Replacements in a nanobody directed at a YolD-like protein

The target was a YolD-like family protein from Niallia.

Target sequence: MRSLELDEDKWNDIDVLIHEAMEYNQLLKYSLYNNGYINTLIGRTVYIDYLNNQLRIQDEKDYIHYVSFRKLVDVERA

Starting nanobody (VHH), numbered sequentially: QVQLVESGGGLVQPGRSLRLSCAASGYDVGLYRTAWYRQAPGKQRELVASIFFLGVEFYADSVKGRFTISRDNGKNTVYLQMNSLKPEDTAVYYCNVNGNDYWGQGTQVTVSS

In silico complex, binder last:
């Protein structure tokens, strides 16, 4: 039993989930940390900008959110 | 096709440092998880460190504070800086992408007096 692999497994699952959802144009639920609070965004990753360390996420109202990698604390199926 | 080439291993005395490189082709190190594993003779392969596309870094307890994973997306290369090396770090070090079956040939690190 290992606590060491729980965090690594979680982030690996998130990595895979984002790539799969982009491939199949699926909605995800993103948990974002901002100034001590966690907020939820439902949308689709439309672009991974790894040069600027941000995701571009289109919500259900077609607004584009520019989300820094550091703010992302969890991702789940919507 | 994915190709991974590890380099930078060698024979060093305890307390010294080495930097390993994993040069990748066929995928972008900035878009996918890359991990370093190691395997000593007669032992199971174990995860040492990971870097995810989101920039999150993971370290095994046995190397925390001594090893640092990093990447250079322009060179498509992932590094493992290994400081304060111990005899227990002796192993063949491998890099791996996405936890799949693509492995390089590895690079030997030997820490001995």
């Amino acid at each position: 039993m290992r606590s060491l692999e729980l965090d690594e497994d979680k982030w690996n699952d998130i990595d895979v989930l984002i790539h799969e959802a982009m491939e199949y144009n699926q909605l995800l639920k993103y948990s974002l940390y901002n100034n001590g609070y966690i907020n939820t965004l439902i949308g689709r990753t439309v672009y991974i900008d790894y040069l600027n360390n941000q995701l571009r996420i289109q919500d259900e109202k077609d607004y584009i959110h520019y989300v820094s990698f550091r703010k992302l604390v969890d991702v789940e199926r919507a | 096709q994915v190709q991974l080439v590890e380099s930078g291993g060698g024979l060093v005395q305890p307390g010294r440092s080495l930097r390993l490189s994993c040069a990748a082709s066929g995928y972008d190190v900035g878009l996918y998880r890359t991990a370093w594993y190691r395997q000593a003779p007669g032992k199971q392969r174990e995860l040492v460190a990971s870097i995810f596309f989101l920039g999150v870094e993971f370290y095994a307890d046995s190397v925390k504070g001594r090893f640092t994973i990093s990447r250079d997306n322009g060179k498509n290369t992932v590094y493992l800086q290994m400081n304060s090396l111990k005899p227990e770090d002796t192993a063949v070090y491998y890099c791996n992408v996405n936890g799949n079956d693509y492995w390089g040939q590895g690079t030997q690190v030997t820490v001995s007096s």

All structures and outcomes came from comparing predicted complexes, and none was measured.

Design 1 carried L31→I + V56→Y. In the binder's CDR1, L31 had touched target I48 and Y50 and formed a backbone hydrogen bond with H19, while CDR2 residue V56 had rested against target W11. The modelled complex appeared far less stable than that of the parent sequence. No reliable pose emerged, possibly because the reshaped side chains fitted these surfaces poorly.

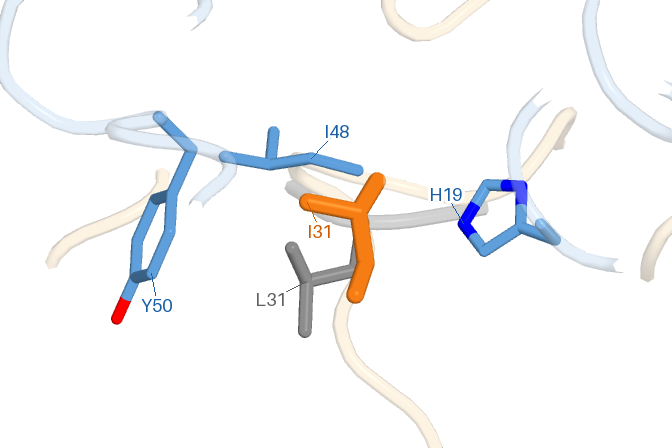
L31→I near target H19, I48 and Y50, with the old side chain gray, the new one orange and target residues blue. Throughout, dashed lines are the polar contacts of just the one model drawn; only those that persist from model to model count as bonds in the text.

Design 2 paired L31→I with F52→G, removing a CDR2 ring that had lain against target E8, W11 and N12. Relative to the parent sequence, the nanobody was predicted to be a much poorer binder. Its placement became uncertain, perhaps because glycine left that helical surface uncovered.

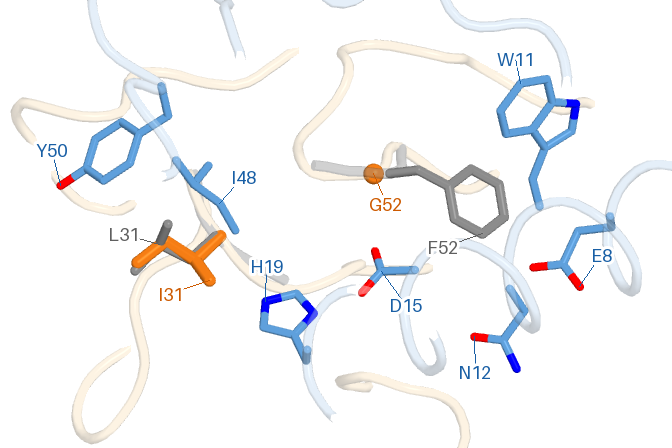
L31→I + F52→G on the parent pose, near target W11, H19 and Y50.

Design 3 combined F52→K with F58→Y in CDR2, where F58 had contacted target L4 and E8. Predicted target engagement fell sharply, and no dependable pose remained. Lysine's attraction to nearby acidic residues may not have compensated for the lost ring, although the tyrosine could also have contributed.

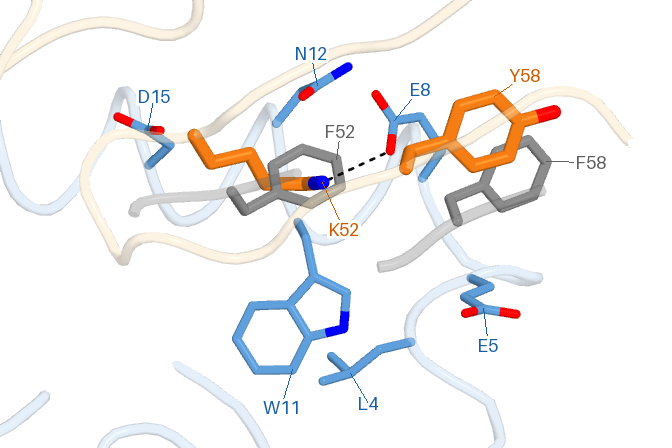
F52→K + F58→Y near target L4, E8 and W11.

Design 4 introduced S50→Q + V56→D. Binder S50 had hydrogen-bonded to target E8, and V56 had touched target W11. The modelled complex appeared much less stable, with no well-defined arrangement. Glutamine may have crowded the first site, while aspartate would have placed a charge against a largely nonpolar ring.

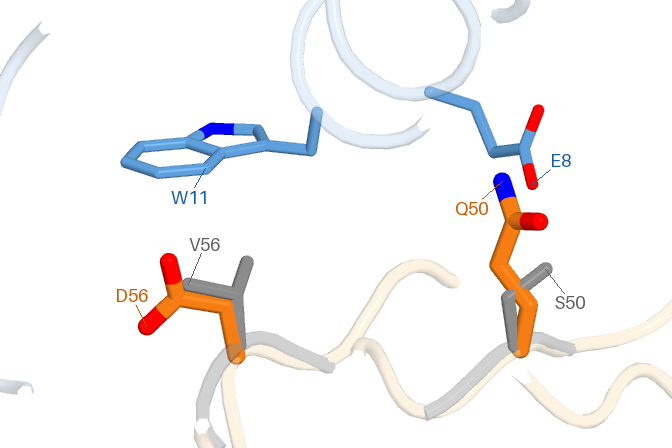
S50→Q + V56→D on the parent pose, near target E8 and W11.

Design 5, L31→D + L54→A, replaced the leucine beside target I48 and Y50 and another that had contacted target W11, F69 and L72. The nanobody was predicted to bind far more weakly and could not be placed reliably. Both replacements removed hydrophobic surface, a plausible cause.

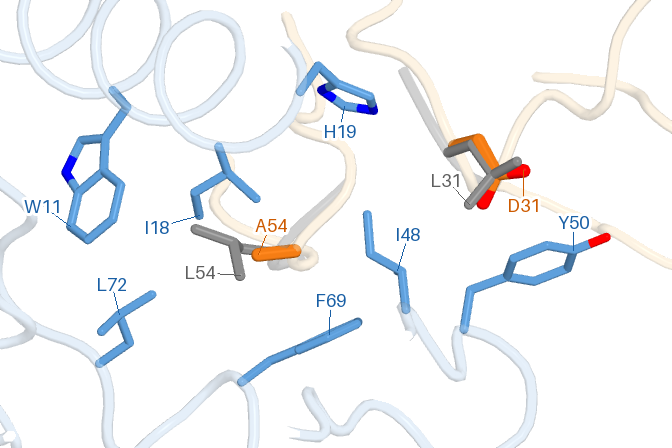
L31→D + L54→A on the parent pose, near target W11, I48, Y50 and F69.

Design 6 carried R33→S + L54→N. Binder R33 had formed a salt bridge with target E8, touched N12 and made a backbone hydrogen bond to D15. Computed engagement was greatly reduced, leaving the pose unresolved. Losing the charge pair, making position 54 polar, or both could have been responsible.

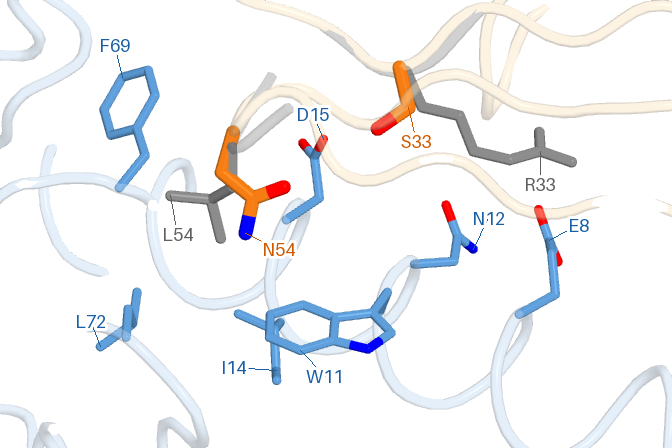
R33→S + L54→N on the parent pose, near target E8, W11 and F69.

Design 7 introduced E57→L + G99→R, in CDR2 and CDR3 respectively, where neither residue had made lasting target contact. The modelled complex appeared more stable, and this became the parent sequence. R99 formed salt bridges with target E8 and D9 and lay against N12, while binder D28 gained a hydrogen bond to target Y50. L57 made no persistent contact, so arginine's reach to the acidic pair was the likelier cause, though it was not tested alone.

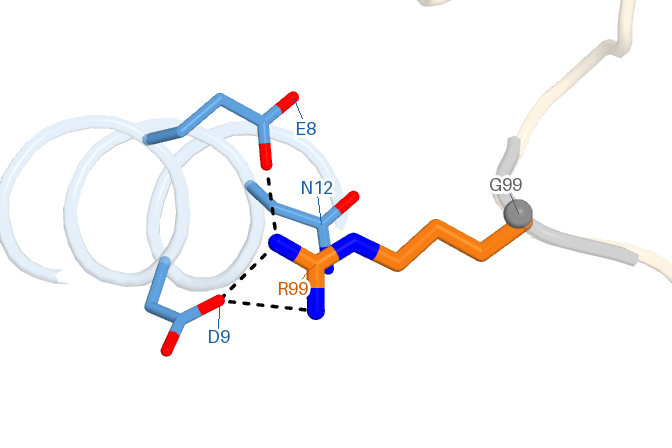
G99→R near target E8, D9 and N12.

Design 8 carried Y32→S + F53→L + Y59→M. Binder Y32 had touched target H19, Y59 had grazed target L4, and F53 had sat among target D15, I18, H19, I48, L55 and F69. Relative to the parent sequence, predicted binding was much poorer. No trustworthy pose was found, and leucine may have been too small for the broad site that the ring had filled.

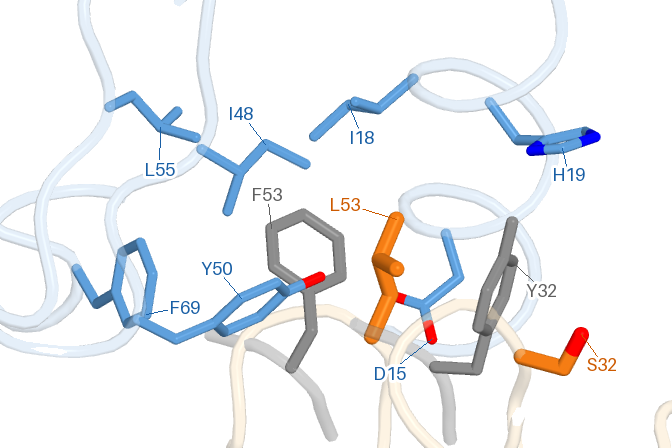
Y32→S + F53→L near target I18, H19, I48 and F69.

Design 9, Y32→L + S50→H, altered the binder's contacts with target H19 and E8. Predicted engagement dropped steeply. H50 still hydrogen-bonded to target E8, but L32 made no lasting contact, D28 parted from target Y50, and L31 from target I48. CDR1 seemed to have loosened, through either the lost tyrosine or the added bulk at position 50.

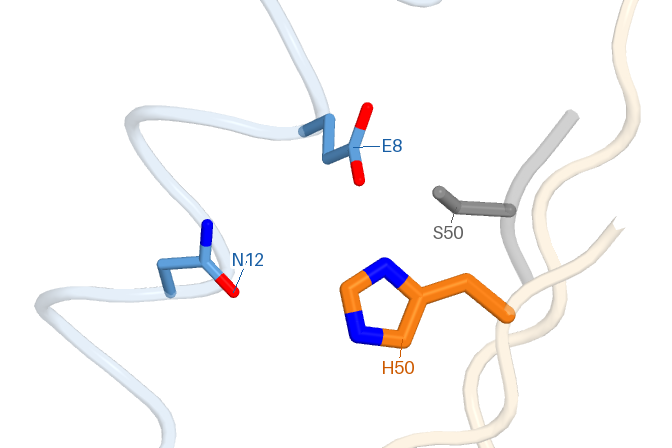
S50→H near target E8 and N12.

Design 10, F52→L + F58→L, replaced two rings that together had covered target L4, E8, W11 and N12. The modelled complex appeared far less stable and had no convincing pose. Hydrophobicity alone seemed insufficient, suggesting that at least one position needed a broad aromatic face.

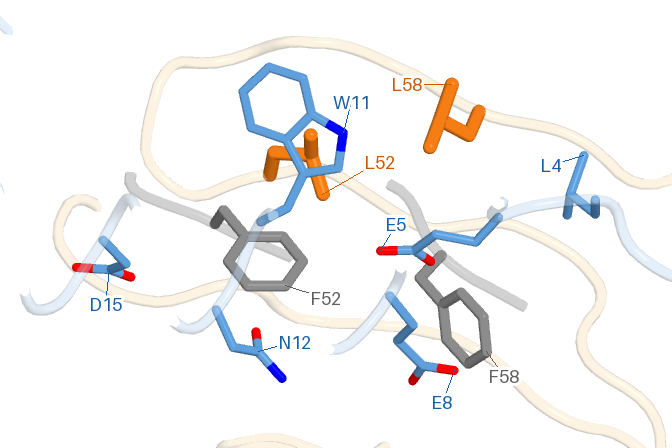
F52→L + F58→L near target L4, E8, W11 and N12.

Design 11 carried L54→W + N100→S. Binder L54 had contacted target W11, L55, F69 and L72, whereas N100 had no regular partner. The nanobody was predicted to be a better binder and became the parent sequence. W54 retained target W11, F69 and L72, exchanging L55 for I14 and D15, while binder F53 lost its packing against D15. Because S100 also lacked a steady contact, the larger ring probably accounted for the gain.

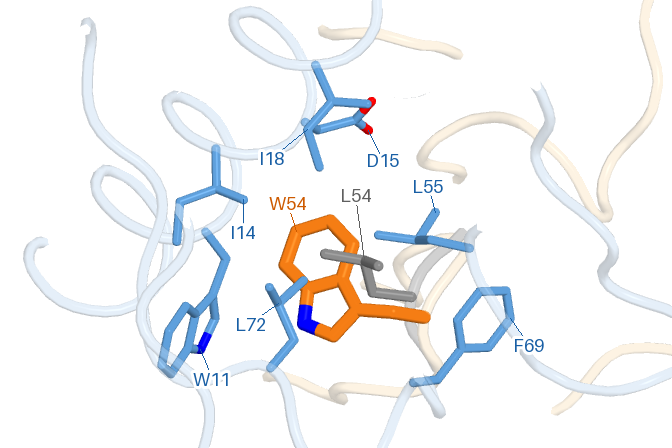
L54→W near target W11, I14, D15 and F69.

Design 12 introduced D28→T + W54→L + V56→I. Binder D28 had hydrogen-bonded to target Y50, W54 had covered the patch around target W11 and F69, and V56 had touched W11. Predicted engagement improved, and this became the parent sequence. The pose shifted: I56 now contacted both target W11 and F69, while L54 moved against target I18 and I48 and made a backbone hydrogen bond to D15. Binder F53 reached target M22 and gained backbone hydrogen bonds to D15 and Y50. In CDR1, T28 had no lasting contact, and L31 and Y32 lost their packing. The new CDR2 interactions apparently outweighed these losses, although no single replacement could be credited.

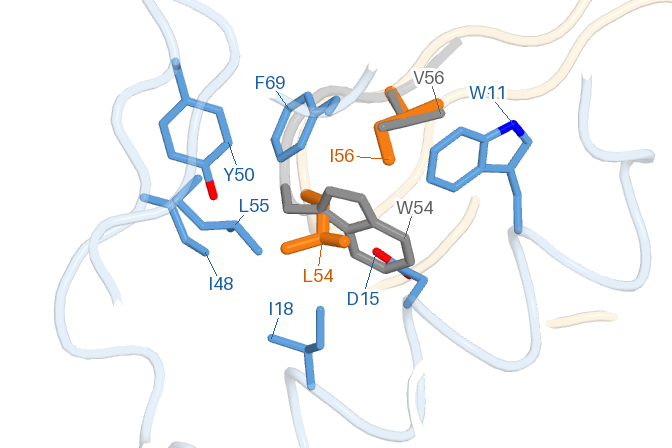
W54→L + V56→I near target W11, D15, I48 and F69, with the previous binder laid onto the new pose.

Design 13 carried L31→N + F52→A. Binder L31 had retained only its backbone hydrogen bond to target H19, whereas F52 had spanned target E8, W11, N12 and D15. The modelled complex appeared much less stable, and its geometry was uncertain. Loss of the ring was the likelier cause, consistent with the earlier replacements at position 52.

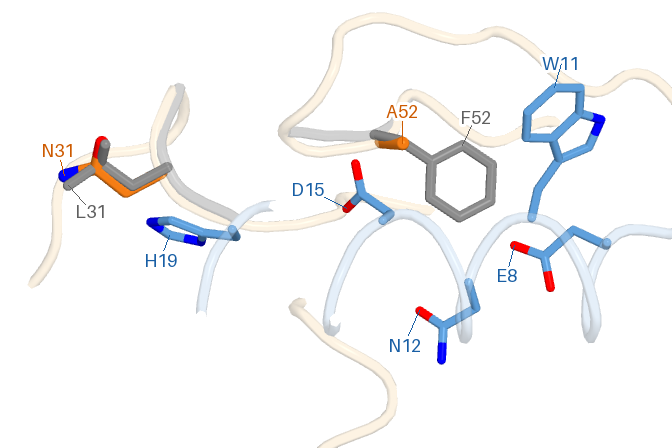
L31→N + F52→A on the parent pose, near target W11, N12 and H19.

Design 14, L54→H + R99→K, changed the leucine beside target D15, I18 and I48 and the arginine bridging target E8 and D9. Relative to the parent sequence, predicted binding was far weaker. K99 kept both salt bridges, but the pose shifted, placing H54 against target W11 and F69. Binder T28 and L31 gained packing, while positions 53 and 54 lost their backbone hydrogen bonds and F53 left target M22. The more polar histidine may have disfavored the parent's CDR2 arrangement.

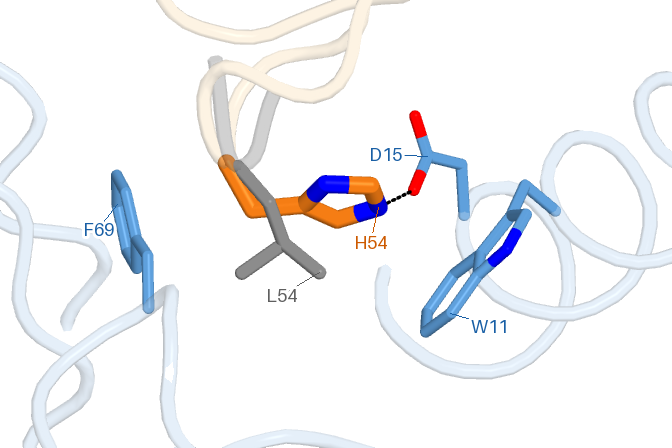
L54→H near target W11, D15 and F69, with the previous binder laid onto the new pose.

Design 15 altered the same contacts with L54→I + R99→N. Computed engagement was reduced. I54 preserved the leucine's interactions, whereas N99 lost both salt bridges and only brushed target N12, pointing to the missing positive charge as the probable cause.

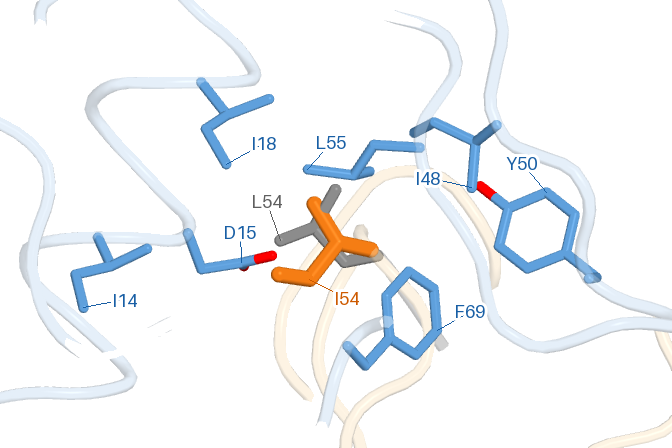
L54→I near target D15, I18 and I48.

Design 16 carried L54→K + F58→L. Binder L54 had adjoined target I18 and I48, and F58 had rested on target D7 and E8. The modelled complex appeared far less stable, with no credible pose. A charge beside two isoleucines and the loss of a ring were both plausible penalties.

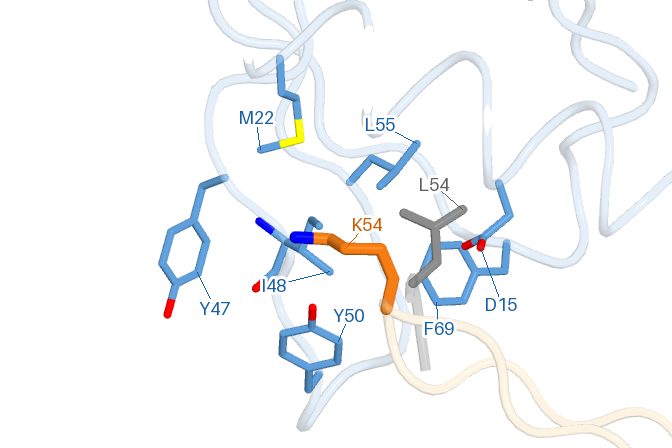
L54→K on the parent pose, near target D15, I48 and F69.

Design 17 introduced F53→L + L54→I + G55→P. Binder F53 had touched target H19, M22 and I48, both F53 and L54 had hydrogen-bonded to target D15, and G55 had skimmed target Y50. The nanobody was predicted to be a much poorer binder and could not be positioned with confidence. Since isoleucine had preserved the contacts at position 54 before, the lost ring or proline's constraint on the loop seemed more likely responsible.

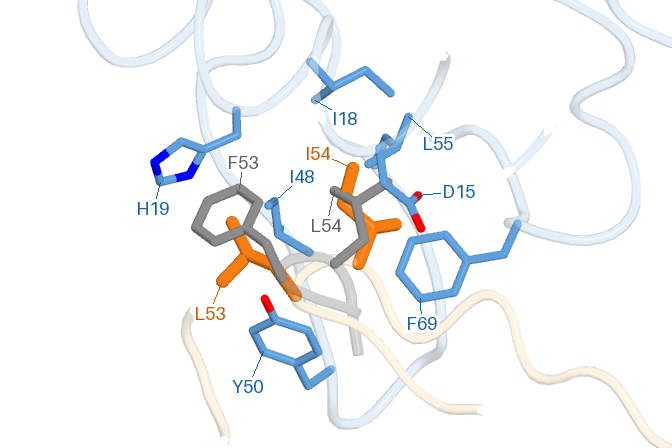
F53→L + L54→I near target D15, H19, I48 and Y50.

Design 12 was the best overall, with predicted binding far better than that of the starting nanobody. It retained D28→T + V56→I + E57→L + G99→R + N100→S, position 54 having returned to leucine.

Final sequence: QVQLVESGGGLVQPGRSLRLSCAASGYTVGLYRTAWYRQAPGKQRELVASIFFLGILFYADSVKGRFTISRDNGKNTVYLQMNSLKPEDTAVYYCNVNRSDYWGQGTQVTVSS

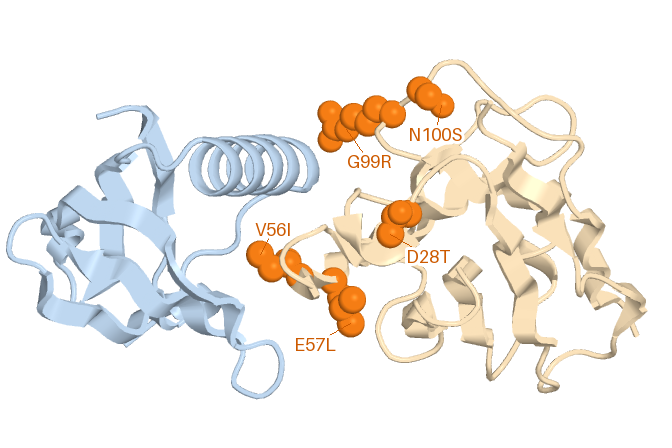
The final complex, with the target pale blue, the binder pale orange and side chains differing from the start as orange spheres.

The predictions favored a binder that met the target's acidic E8 and D9 with positive charge and covered the neighboring surface with a hydrophobic CDR2. Binder R33 and R99 supplied the salt bridges, while the small, polar S50 hydrogen-bonded to target E8 and framework L47 lay against it. Phenylalanine was favored at binder positions 52, 53 and 58. Position 54 suited a substantial hydrophobic side chain, with the best result from leucine against target I18 and I48, together with binder I56 against target W11 and F69. Backbone hydrogen bonds linking binder L31, F53 and L54 to target D15, H19 and Y50 completed the interface.

The predictions disfavored designs that removed those rings or positive charges, enlarged binder position 50, made position 54 small or polar, or placed aspartate or tyrosine at 56. Replacing L31 or Y32, or introducing proline at 55, also accompanied large predicted losses. Because every design combined replacements, these preferences for individual positions remained inferences.